User: The target is the Na+-translocating membrane potential-generating system MpsC domain-containing protein from Capsulimonas corticalis, possibly one domain of it.
Target sequence: MSNAMTRRKQWLELESAFRLTEFVKREFGLTPGEAHAELCGDDLKVHLTRALTPIGLIISQDAQGAEALRCVYSVLYKANRSAMESIVGRIAGAPARCRQMDIDLESANVTLCFQVDAVSSVHRE
Starting nanobody, numbered sequentially along the chain: QVQLQESGGGLVQPGGSLRLSCAASGTSLNARTLGWYRQAPGKERELVASISSDGEALYAESVEGRFTISRDNVKNTLYLQMNSLKPEDTAMYYCRDPRGTSWGQGTQVTVSS

In silico complex, binder last:
């Protein structure tokens, strides 16, 4: 029982980090250098580091440029929120809601936060 | 920098076996979670198997029971033993640290009668 739950948790973490990395590269133009995810209870956090392009880093050094980037990513988030929820939900076998996408221009880190409904109804072991 | 190179692919008949190797240079594979991924023509890349630093293995449902991931820290090499191969296992296979985001050239596995 606990081993099967641990394997499902690890699989969800690995697959979500992988699939969301490929998604944000395609749909946001981000370039994560590293990615990982952590599931704590029902909360899945996906961490993407070194995620900004060299051009994005240059633009973000200017206050007006940083504000413009935040606006662009806000629009892209709204357009893609549902797709990201579907990706995580398919991996988890349960509904997922994306609560937040935090893009920290100073650190070049991106954090995606999902709430994933418990999968207890399909638990076999 | 870590460089991973895949080898061991080839053409095999259904039911056959292959062992893929992933040699690392530039750093030790020790203490790393590692994985094998594959991409069939026209499909997205998918995780096939991973092995944690503690040696715990995870497998995609489609390969569980047929594939075995292992690590040899002395040879600094990751392996994927593939038994009972099926045509749907035909793909380019890649090894990688799941936390990383770049890919090597891979090694082709073709299962065909």
């Amino acid at each position: 029982m606990s081993n099967a739950m641990t394997r499902r948790k690890q699989w969800l973490e690995l697959e979500s980090a992988f699939r969301l990395t490929e998604f944000v590269k395609r749909e946001f133009g981000l370039t994560p250098g590293e990615a990982h995810a952590e599931l704590c209870g029902d909360d899945l956090k996906v961490h993407l580091t070194r995620a900004l392009t060299p051009i994005g880093l240059i633009i973000s050094q200017d206050a007006q440029g940083a504000e413009a980037l935040r606006c662009v990513y806000s629009v892209l988030y709204k357009a893609n929120r549902s797709a990201m929820e579907s990706i995580v939900g398919r991996i988890a076998g349960a509904p997922a809601r994306c609560r937040q996408m935090d893009i920290d221009l100073e650190s070049a880190n991106v954090t995606l936060c999902f709430q994933v409904d418990a999968v207890s109804s399909v638990h076999r072991e | 920098q870590v460089q991973l190179q895949e080898s061991g692919g080839g053409l095999v008949q259904p039911g056959g076996s292959l062992r893929l190797s992933c040699a690392a240079s530039g750093t030790s594979l020790n203490a790393r979670t590692l994985g094998w991924y594959r991409q069939a023509p026209g499909k997205e890349r998918e995780l096939v198997a991973s092995i944690s630093s503690d040696g715990e293995a995870l497998y995609a449902e489609s390969v569980e029971g047929r594939f075995t991931i292992s690590r040899d820290n002395v040879k600094n090499t990751l392996y994927l033993q593939m038994n009972s191969l099926k045509p749907e296992d035909t793909a380019m296979y890649y090894c990688r640290d799941p936390r990383g985001t770049s890919w090597g050239q891979g090694t082709q596995v073709t299962v065909s009668s």
Every effect on binding discussed here is a structure prediction model's reasonable guess, presumably, and not a laboratory result. Trial 1 makes two CDR3 mutations in the starting design, R99G/T101I. Is the binding of the nanobody to the target lower or higher afterwards?

Expert: Lower, by prediction. In the starting design, R99 lies against the target's H36 and shares a backbone-to-backbone hydrogen bond with A35. T101 touches T21 and P32, and its side chain hydrogen-bonds to P32's backbone. The model can't place either new residue reliably. A likely reason is that glycine has no side chain to offer H36 and isoleucine can't form a side-chain hydrogen bond. The starting design remains the best design so far.

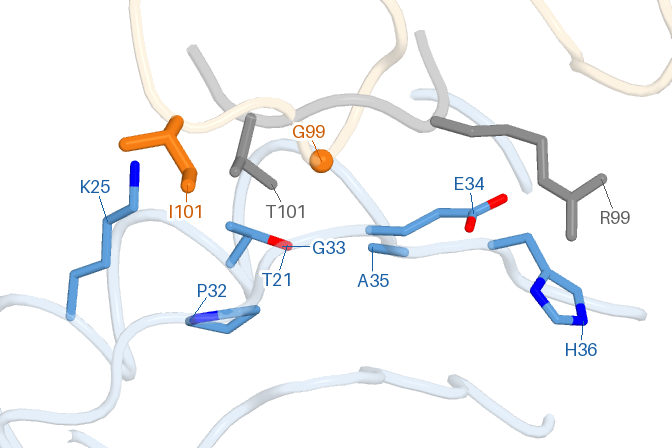
Close-up of R99G/T101I near the target's T21, K25, P32, G33, E34, A35 and H36, with old side chains gray, new ones orange and target residues blue. These views use one predicted model apiece and draw its polar contacts as dashes; only those that persist from model to model count as bonds in the text.

User: Trial 2 puts larger and charged groups at the same two positions, R99W/T101E. Is that likely to make the nanobody stickier toward the target?

Expert: No, it is predicted to be less sticky. The contacts at stake are the same: R99 with A35 and H36, T101 with T21 and P32. Neither W99 nor E101 gets a dependable position, so there are no new contacts to read. The glutamate may suffer from sitting near the target's E34, since like charges repel, but the pair was changed together and the blame can't be divided. Neither mutation is kept.

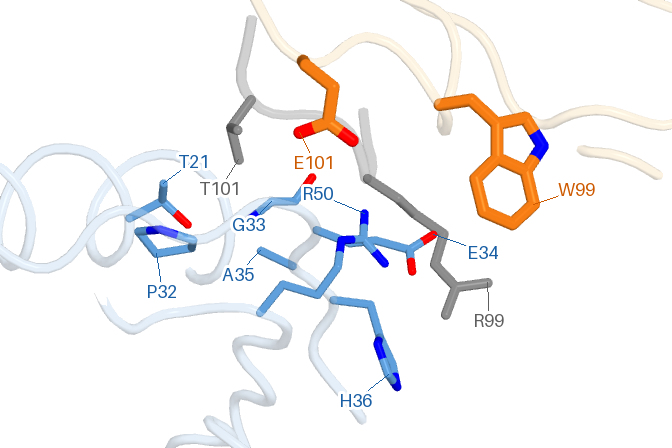
Close-up of R99W/T101E laid onto the earlier design's pose, with the target's T21, P32, G33, E34, A35, H36 and R50.

User: Trial 3 tries two aromatic residues there, R99F/T101Y. How does that variant stack up against the best design so far?

Expert: Behind it, according to the model. F99 could in principle lie against H36, and Y101 still carries a hydroxyl, yet neither is placed with any certainty. Size is a plausible problem, because tyrosine is much bulkier than the threonine that fits beside T21 and P32. R99 and T101 both stay.

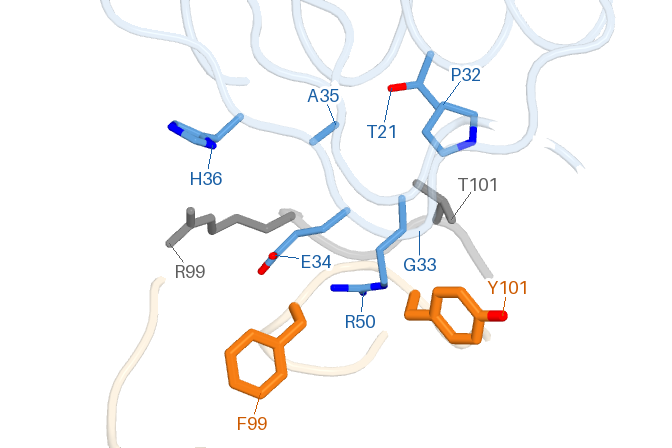
Close-up of R99F/T101Y laid onto the earlier design's pose, with the target's T21, P32, G33, E34, A35, H36 and R50.

User: Trial 4 moves to S52N in CDR2 and G100K in CDR3. What's the effect on binding?

Expert: Positive, and the predicted gain is large. S52 had no lasting contact, and N52 only grazes the target's Q10. G100 merely brushed G33, whereas K100 lies along E34 and forms a salt bridge with it. Elsewhere, L47 now reaches E15 and T101 reaches G33. The new pairing of opposite charges is the likeliest reason, though the two mutations weren't separated. Both are carried forward, so the best design so far now has N52 and K100.

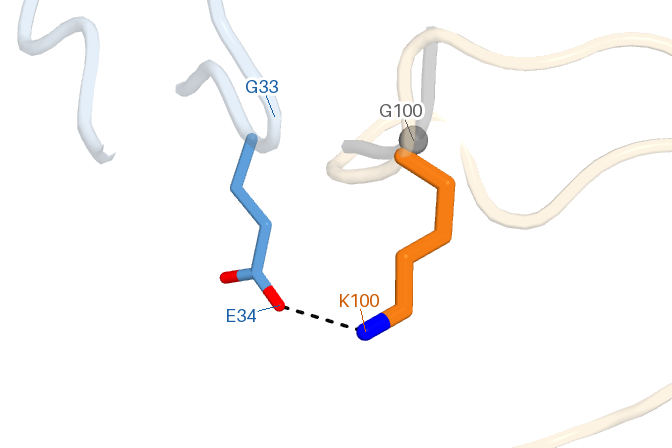
Close-up of G100K beside the target's G33 and E34.

User: Trial 5 changes two neighbours at the end of CDR2, L58K/Y59N. Is that a favourable change for binding the target?

Expert: No, it is unfavourable, and by a wide predicted margin. L58 nestles against R7, Q10 and W11 on the target; K58 touches only T6 and R7. Y59 had a slight contact with W11, while N59 makes a backbone hydrogen bond to R7. There are other gains: T33 meets L14, Y37 hydrogen-bonds to E15, and N52's backbone hydrogen-bonds to Q10. They don't make up the loss, perhaps because a greasy side chain has become a positive one next to the positive R7. The design keeps L58 and Y59.

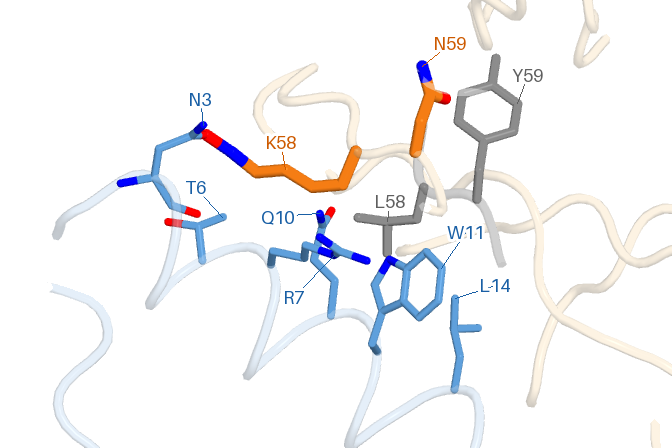
Close-up of L58K/Y59N with the target's N3, T6, R7, Q10, W11 and L14.

User: Trial 6 is N52H/T101E. True or false: relative to the best design so far, it would favor binding to the target.

Expert: False; it is predicted to disfavor binding strongly. N52 has little to lose beyond its light touch on Q10. T101 has more: it contacts T21, P32, G33 and E34, and its side chain hydrogen-bonds to the backbones of P32 and G33. The model is unsure where H52 and E101 go. Negative charge near the target's E34 is again a reasonable suspect, though the histidine came along with it. N52 and T101 remain.

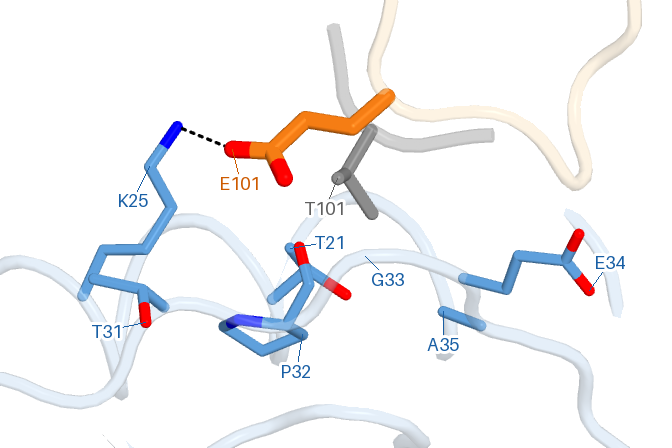
Close-up of T101E with the target's T21, K25, T31, P32, G33, E34 and A35.

User: Trial 7 is L29I in CDR1 with N52T in CDR2. Is predicted binding lower or higher?

Expert: Neither; it is essentially the same. Residue 29 has no steady contact with the target as leucine or as isoleucine, and T52 gives up N52's faint touch on Q10. With so little changing at the interface, a flat prediction is unsurprising. The pair isn't adopted.

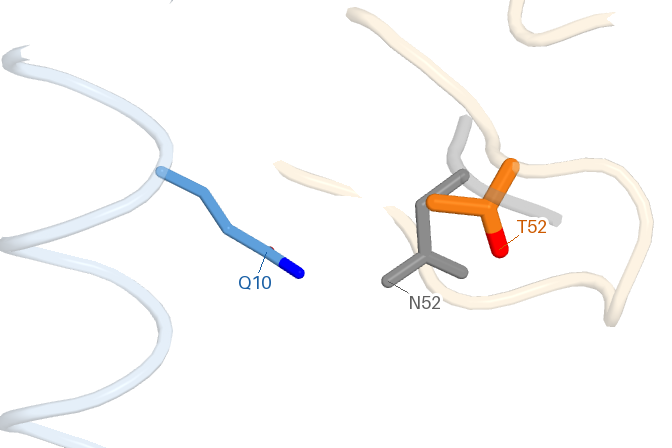
Close-up of N52T near the target's Q10.

User: Trial 8 is T33I in CDR1 with L58Q in CDR2. Is the nanobody likely to become stickier?

Expert: No, likely less sticky in the model's view. I33 gains ground, going from a glancing contact with L14 to a fuller one with Q10, E13 and L14. Q58 keeps R7 and W11 but loses Q10. The nanobody's R32 forms a salt bridge with the target's E13 while sitting close to the like-charged K9, and Y37 hydrogen-bonds to E15. Against that, R99 leaves H36 and K100 loses its salt bridge with E34. That lost charge pair may outweigh the gains, but the two mutations can't be told apart. T33 and L58 are retained.

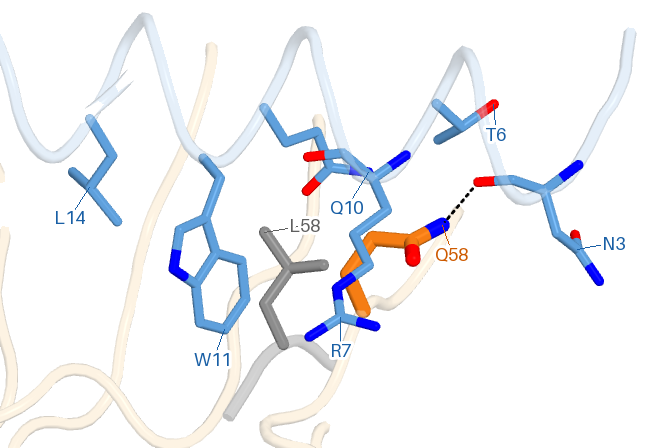
Close-up of L58Q with the target's N3, T6, R7, Q10, W11 and L14.

User: Trial 9 is K100F/T101M in CDR3. How does it stack up against the best design so far?

Expert: Far behind it, by prediction. K100 pairs with the target's E34, and T101 combines contacts with side-chain hydrogen bonds to the P32 and G33 backbones. F100 and M101 have no clear modelled position. Phenylalanine carries no charge to answer E34, and methionine can't replace threonine's hydrogen bonds, which probably explains the drop. Neither is kept.

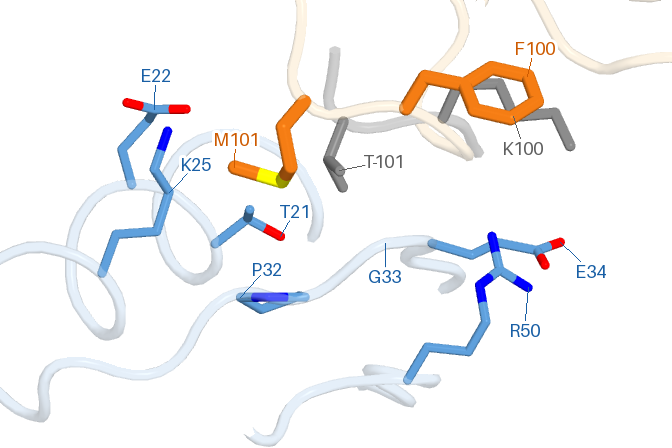
Close-up of K100F/T101M with the target's T21, E22, K25, P32, G33, E34 and R50.

User: Trial 10 tests L29I by itself. What is its effect?

Expert: Positive, as a plain predicted improvement. The contacts don't explain it: neither L29 nor I29 has a steady partner on the target, and the two side chains are equally greasy and equal in size. Set beside trial 7, where L29I came with N52T and gained nothing, it hints that N52 is worth keeping. I29 joins N52 and K100 in the best design so far.

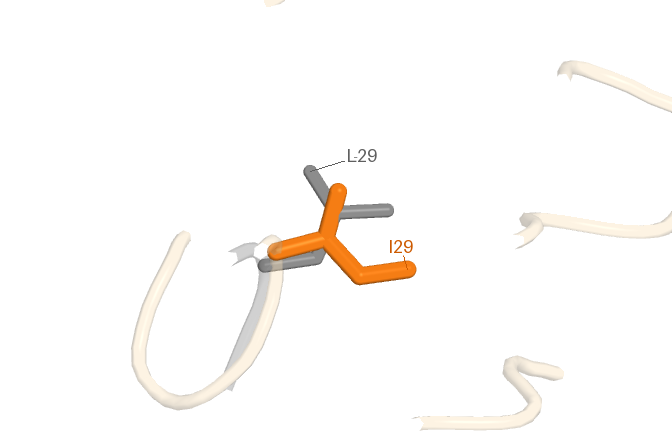
Close-up of L29I, where no target residue is near enough to be drawn.

User: Trial 11 is K100E/T101L. Is this one favourable for binding the target?

Expert: No, it is strongly unfavourable in the prediction. E100 now sits near the target's E34, negative facing negative, where K100 had made a salt bridge. L101 still touches T21, P32, G33 and E34, and adds A35, but it has lost the side-chain hydrogen bonds. R45 gains contact with F18, which isn't enough. Charge repulsion is the simplest explanation, with leucine's share unknown. K100 and T101 stay.

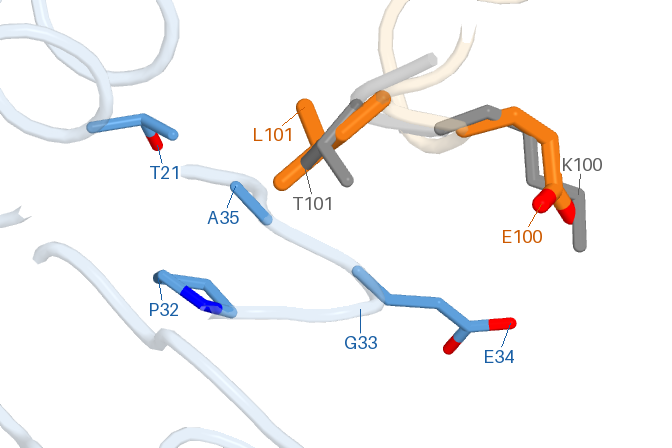
Close-up of K100E/T101L with the target's T21, P32, G33, E34 and A35.

User: Trial 12 is S50T in CDR2 with T101V in CDR3. True or false: it would favor binding.

Expert: False; a large loss is predicted. T50 makes fuller contact with the target's L14 than S50's light touch. V101 keeps only G33, dropping T21, P32, E34 and both side-chain hydrogen bonds. Valine is close to threonine in size but has no hydroxyl, so the missing polar group is a fair suspect, although S50T may also contribute. Both are dropped.

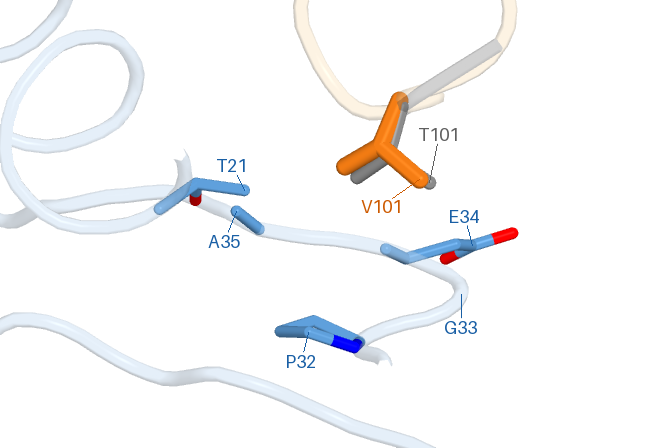
Close-up of T101V with the target's T21, P32, G33, E34 and A35.

User: Trial 13 is S50D alone. Does predicted binding go lower or higher?

Expert: Lower, and by a lot. S50 barely meets the target's L14; D50 presses against it more fully. More contact doesn't help here, presumably because a negative charge is poorly suited to a greasy leucine. With a single mutation, the predicted loss belongs to D50 itself. S50 is kept.

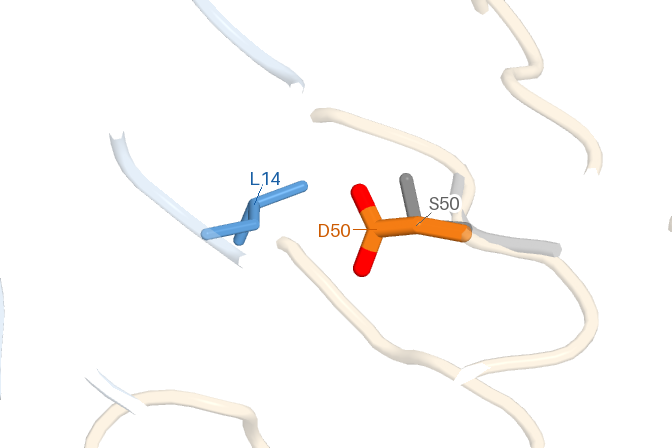
Close-up of S50D beside the target's L14.

User: Trial 14 is S50P with R96T in CDR3. Is that likely to make the nanobody stickier?

Expert: No, the prediction is less sticky. P50 contacts both W11 and L14 on the target, and R45 gains F18. T96 gives up R96's slight touch on F18, and K100 no longer lies snugly along E34. These contacts don't settle why the pair falls short; a bulkier residue at position 50 may simply fit badly. S50 and R96 stay.

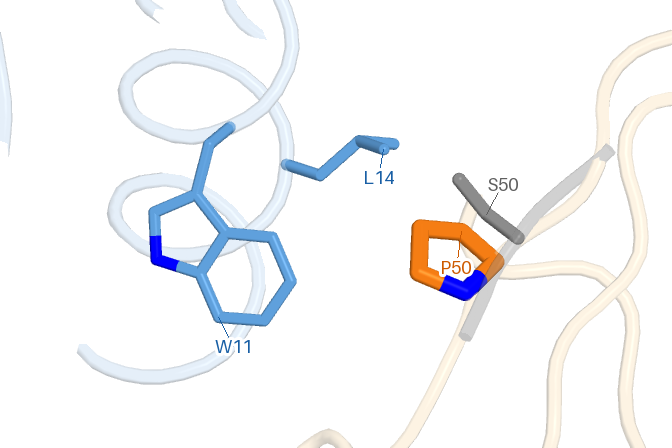
Close-up of S50P with the target's W11 and L14.

User: Trial 15 is T101Y alone. How does it compare with the best design so far?

Expert: Far behind it, the model suggests. Y101 touches T21, E22 and K25, hydrogen-bonds to E22, and shares a backbone-to-backbone hydrogen bond with G33. In exchange it loses T101's contacts with P32 and E34 and its side-chain hydrogen bonds to the P32 and G33 backbones. Tyrosine is probably too large to sit where threonine does. Because nothing else changed, this is clear predicted evidence for T101, which is retained.

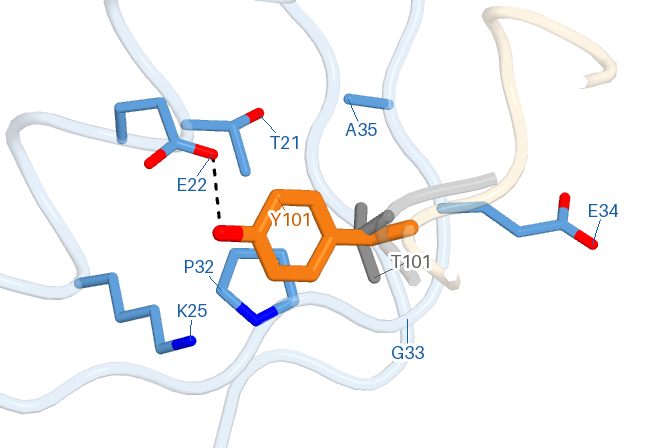
Close-up of T101Y with the target's T21, E22, K25, P32, G33, E34 and A35.

User: Trial 16 is S53T in CDR2 with P98V in CDR3. What's the effect?

Expert: Positive, with a plain predicted gain. Residue 53 has no steady contact before or after. V98 still lies against the target's L14, as P98 did, and T101 gains a backbone hydrogen bond to K25. Valine suits L14 because both are greasy, but so was proline, so the source of the gain remains uncertain. T53 and V98 are carried forward together.

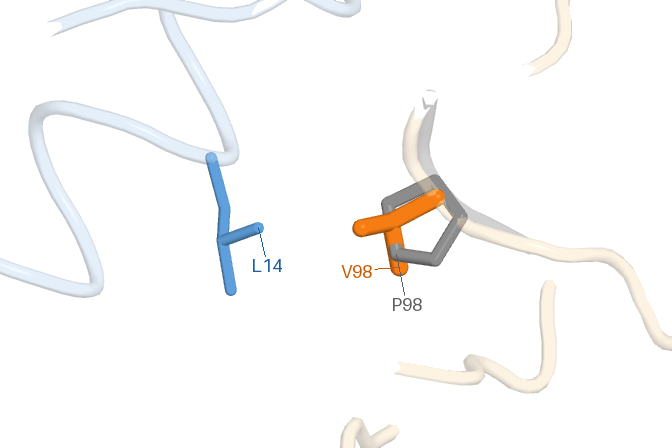
Close-up of P98V beside the target's L14.

User: Trial 17 is S50N/T101S. Is it a favourable change?

Expert: No, it is very unfavourable by prediction. N50 contacts L14 more fully than S50 does. S101 keeps a side-chain hydrogen bond to P32's backbone and has a backbone-to-backbone one with G33, but loses the backbone bond to K25 and the close contacts with T21, P32, G33 and E34. Serine lacks threonine's methyl group, which may be why it fills the site less well; N50 could also be at fault. Neither is adopted.

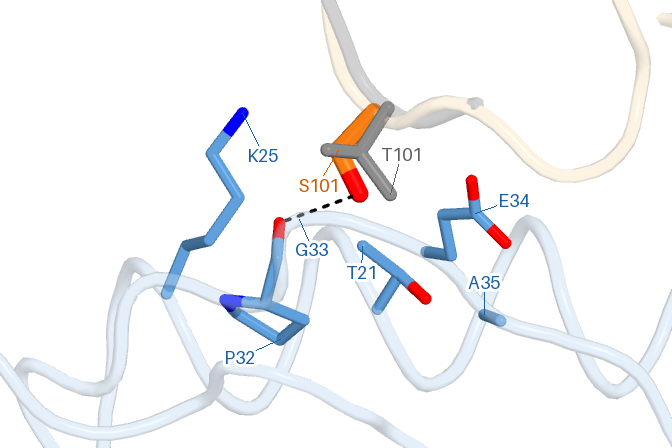
Close-up of T101S with the target's T21, K25, P32, G33, E34 and A35.

User: Trial 18 is A31G in CDR1 with A57T in CDR2. True or false: it would favor binding.

Expert: False; predicted binding would be unaffected. Residue 31 has no steady partner either way, and residue 57 just grazes the target's R7 as alanine or threonine. E56 picks up a hydrogen bond to Q10, with no visible benefit. Both positions seem to lie at the margin of the interface. The alanines stay.

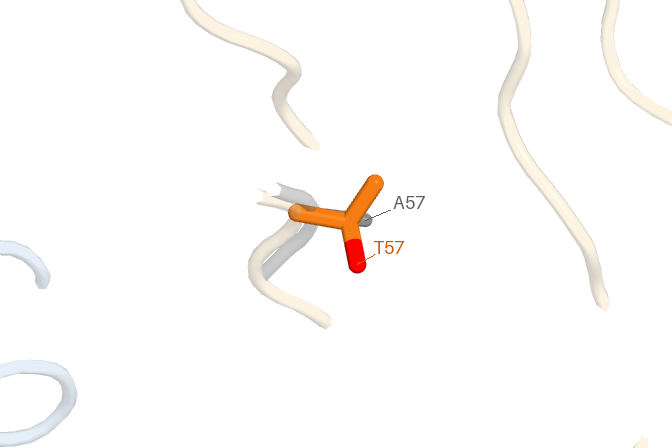
Close-up of A57T, where no target residue is near enough to be drawn.

User: Trial 19 is L58S/Y59S. Is predicted binding lower or higher?

Expert: Lower. S58 holds on to W11 but loses R7 and Q10, while residue 59 grazes W11 just as before. T101 also loses its backbone hydrogen bond to K25. Serine is smaller and more polar than leucine, so it probably covers this patch less well. L58 and Y59 remain.

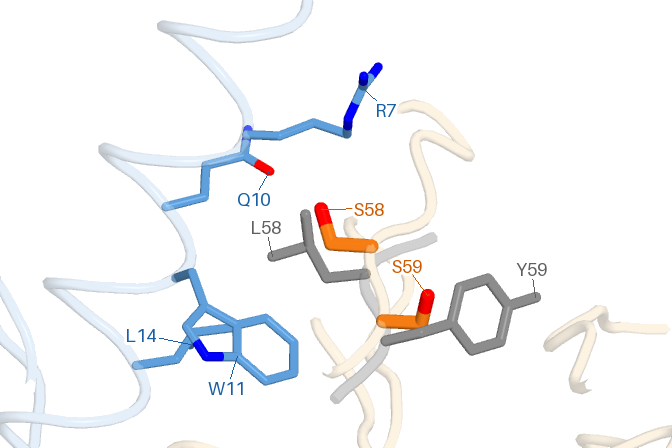
Close-up of L58S/Y59S with the target's R7, Q10, W11 and L14.

User: Which design is the overall best, and what does it carry?

Expert: It is the one from trial 16, with L29I, S52N, S53T, P98V and G100K. It is predicted to bind far better than the starting design.
Final sequence: QVQLQESGGGLVQPGGSLRLSCAASGTSINARTLGWYRQAPGKERELVASINTDGEALYAESVEGRFTISRDNVKNTLYLQMNSLKPEDTAMYYCRDVRKTSWGQGTQVTVSS

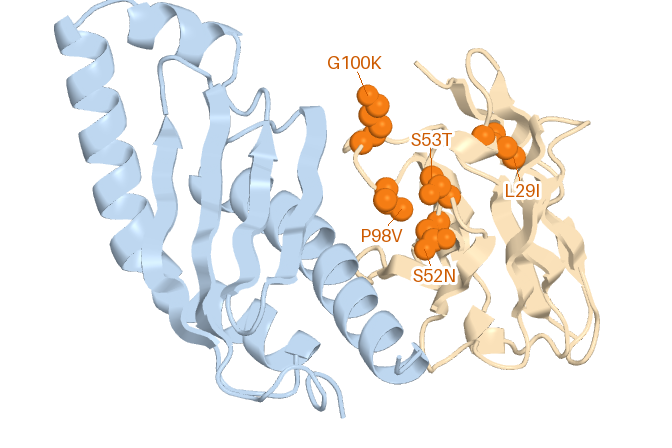
The whole final complex, target pale blue and nanobody pale orange, with the side chains that differ from the start as orange spheres.

User: So what does this target want from a binder?

Expert: The predictions favor a greasy surface over the target's W11, L14 and F18. L47, L58, A60 and V98 cover W11 and L14, while Y37, R45 and W103 meet F18. Of these, L58 is the best tested: lysine, glutamine and serine all do worse there, each alongside a second mutation, so a greasy side chain looks preferable.

Position 50, facing L14, should stay small. Aspartate alone is predicted to be very harmful, and threonine, asparagine and proline also lose, in pairs.

Position 101 favors threonine, which is compact and able to hydrogen-bond to the P32 and G33 backbones. Every replacement tried loses, though only tyrosine was tested alone. Avoid bulk, negative charge, and side chains that lack either the hydroxyl or the methyl.

Position 100 favors a positive charge to pair with E34. Lysine arrived with a large predicted gain, and phenylalanine and glutamate fell far behind, but always with another mutation present. R99, beside A35 and H36, is worth keeping on similarly shared evidence. E44 offers another charge pair, with R19, though it was never varied.

Away from the main contacts, changes can be neutral, as at 31 and 57, or helpful without a visible reason, as with L29I. Such positions are worth testing one at a time, since paired mutations leave the credit unclear.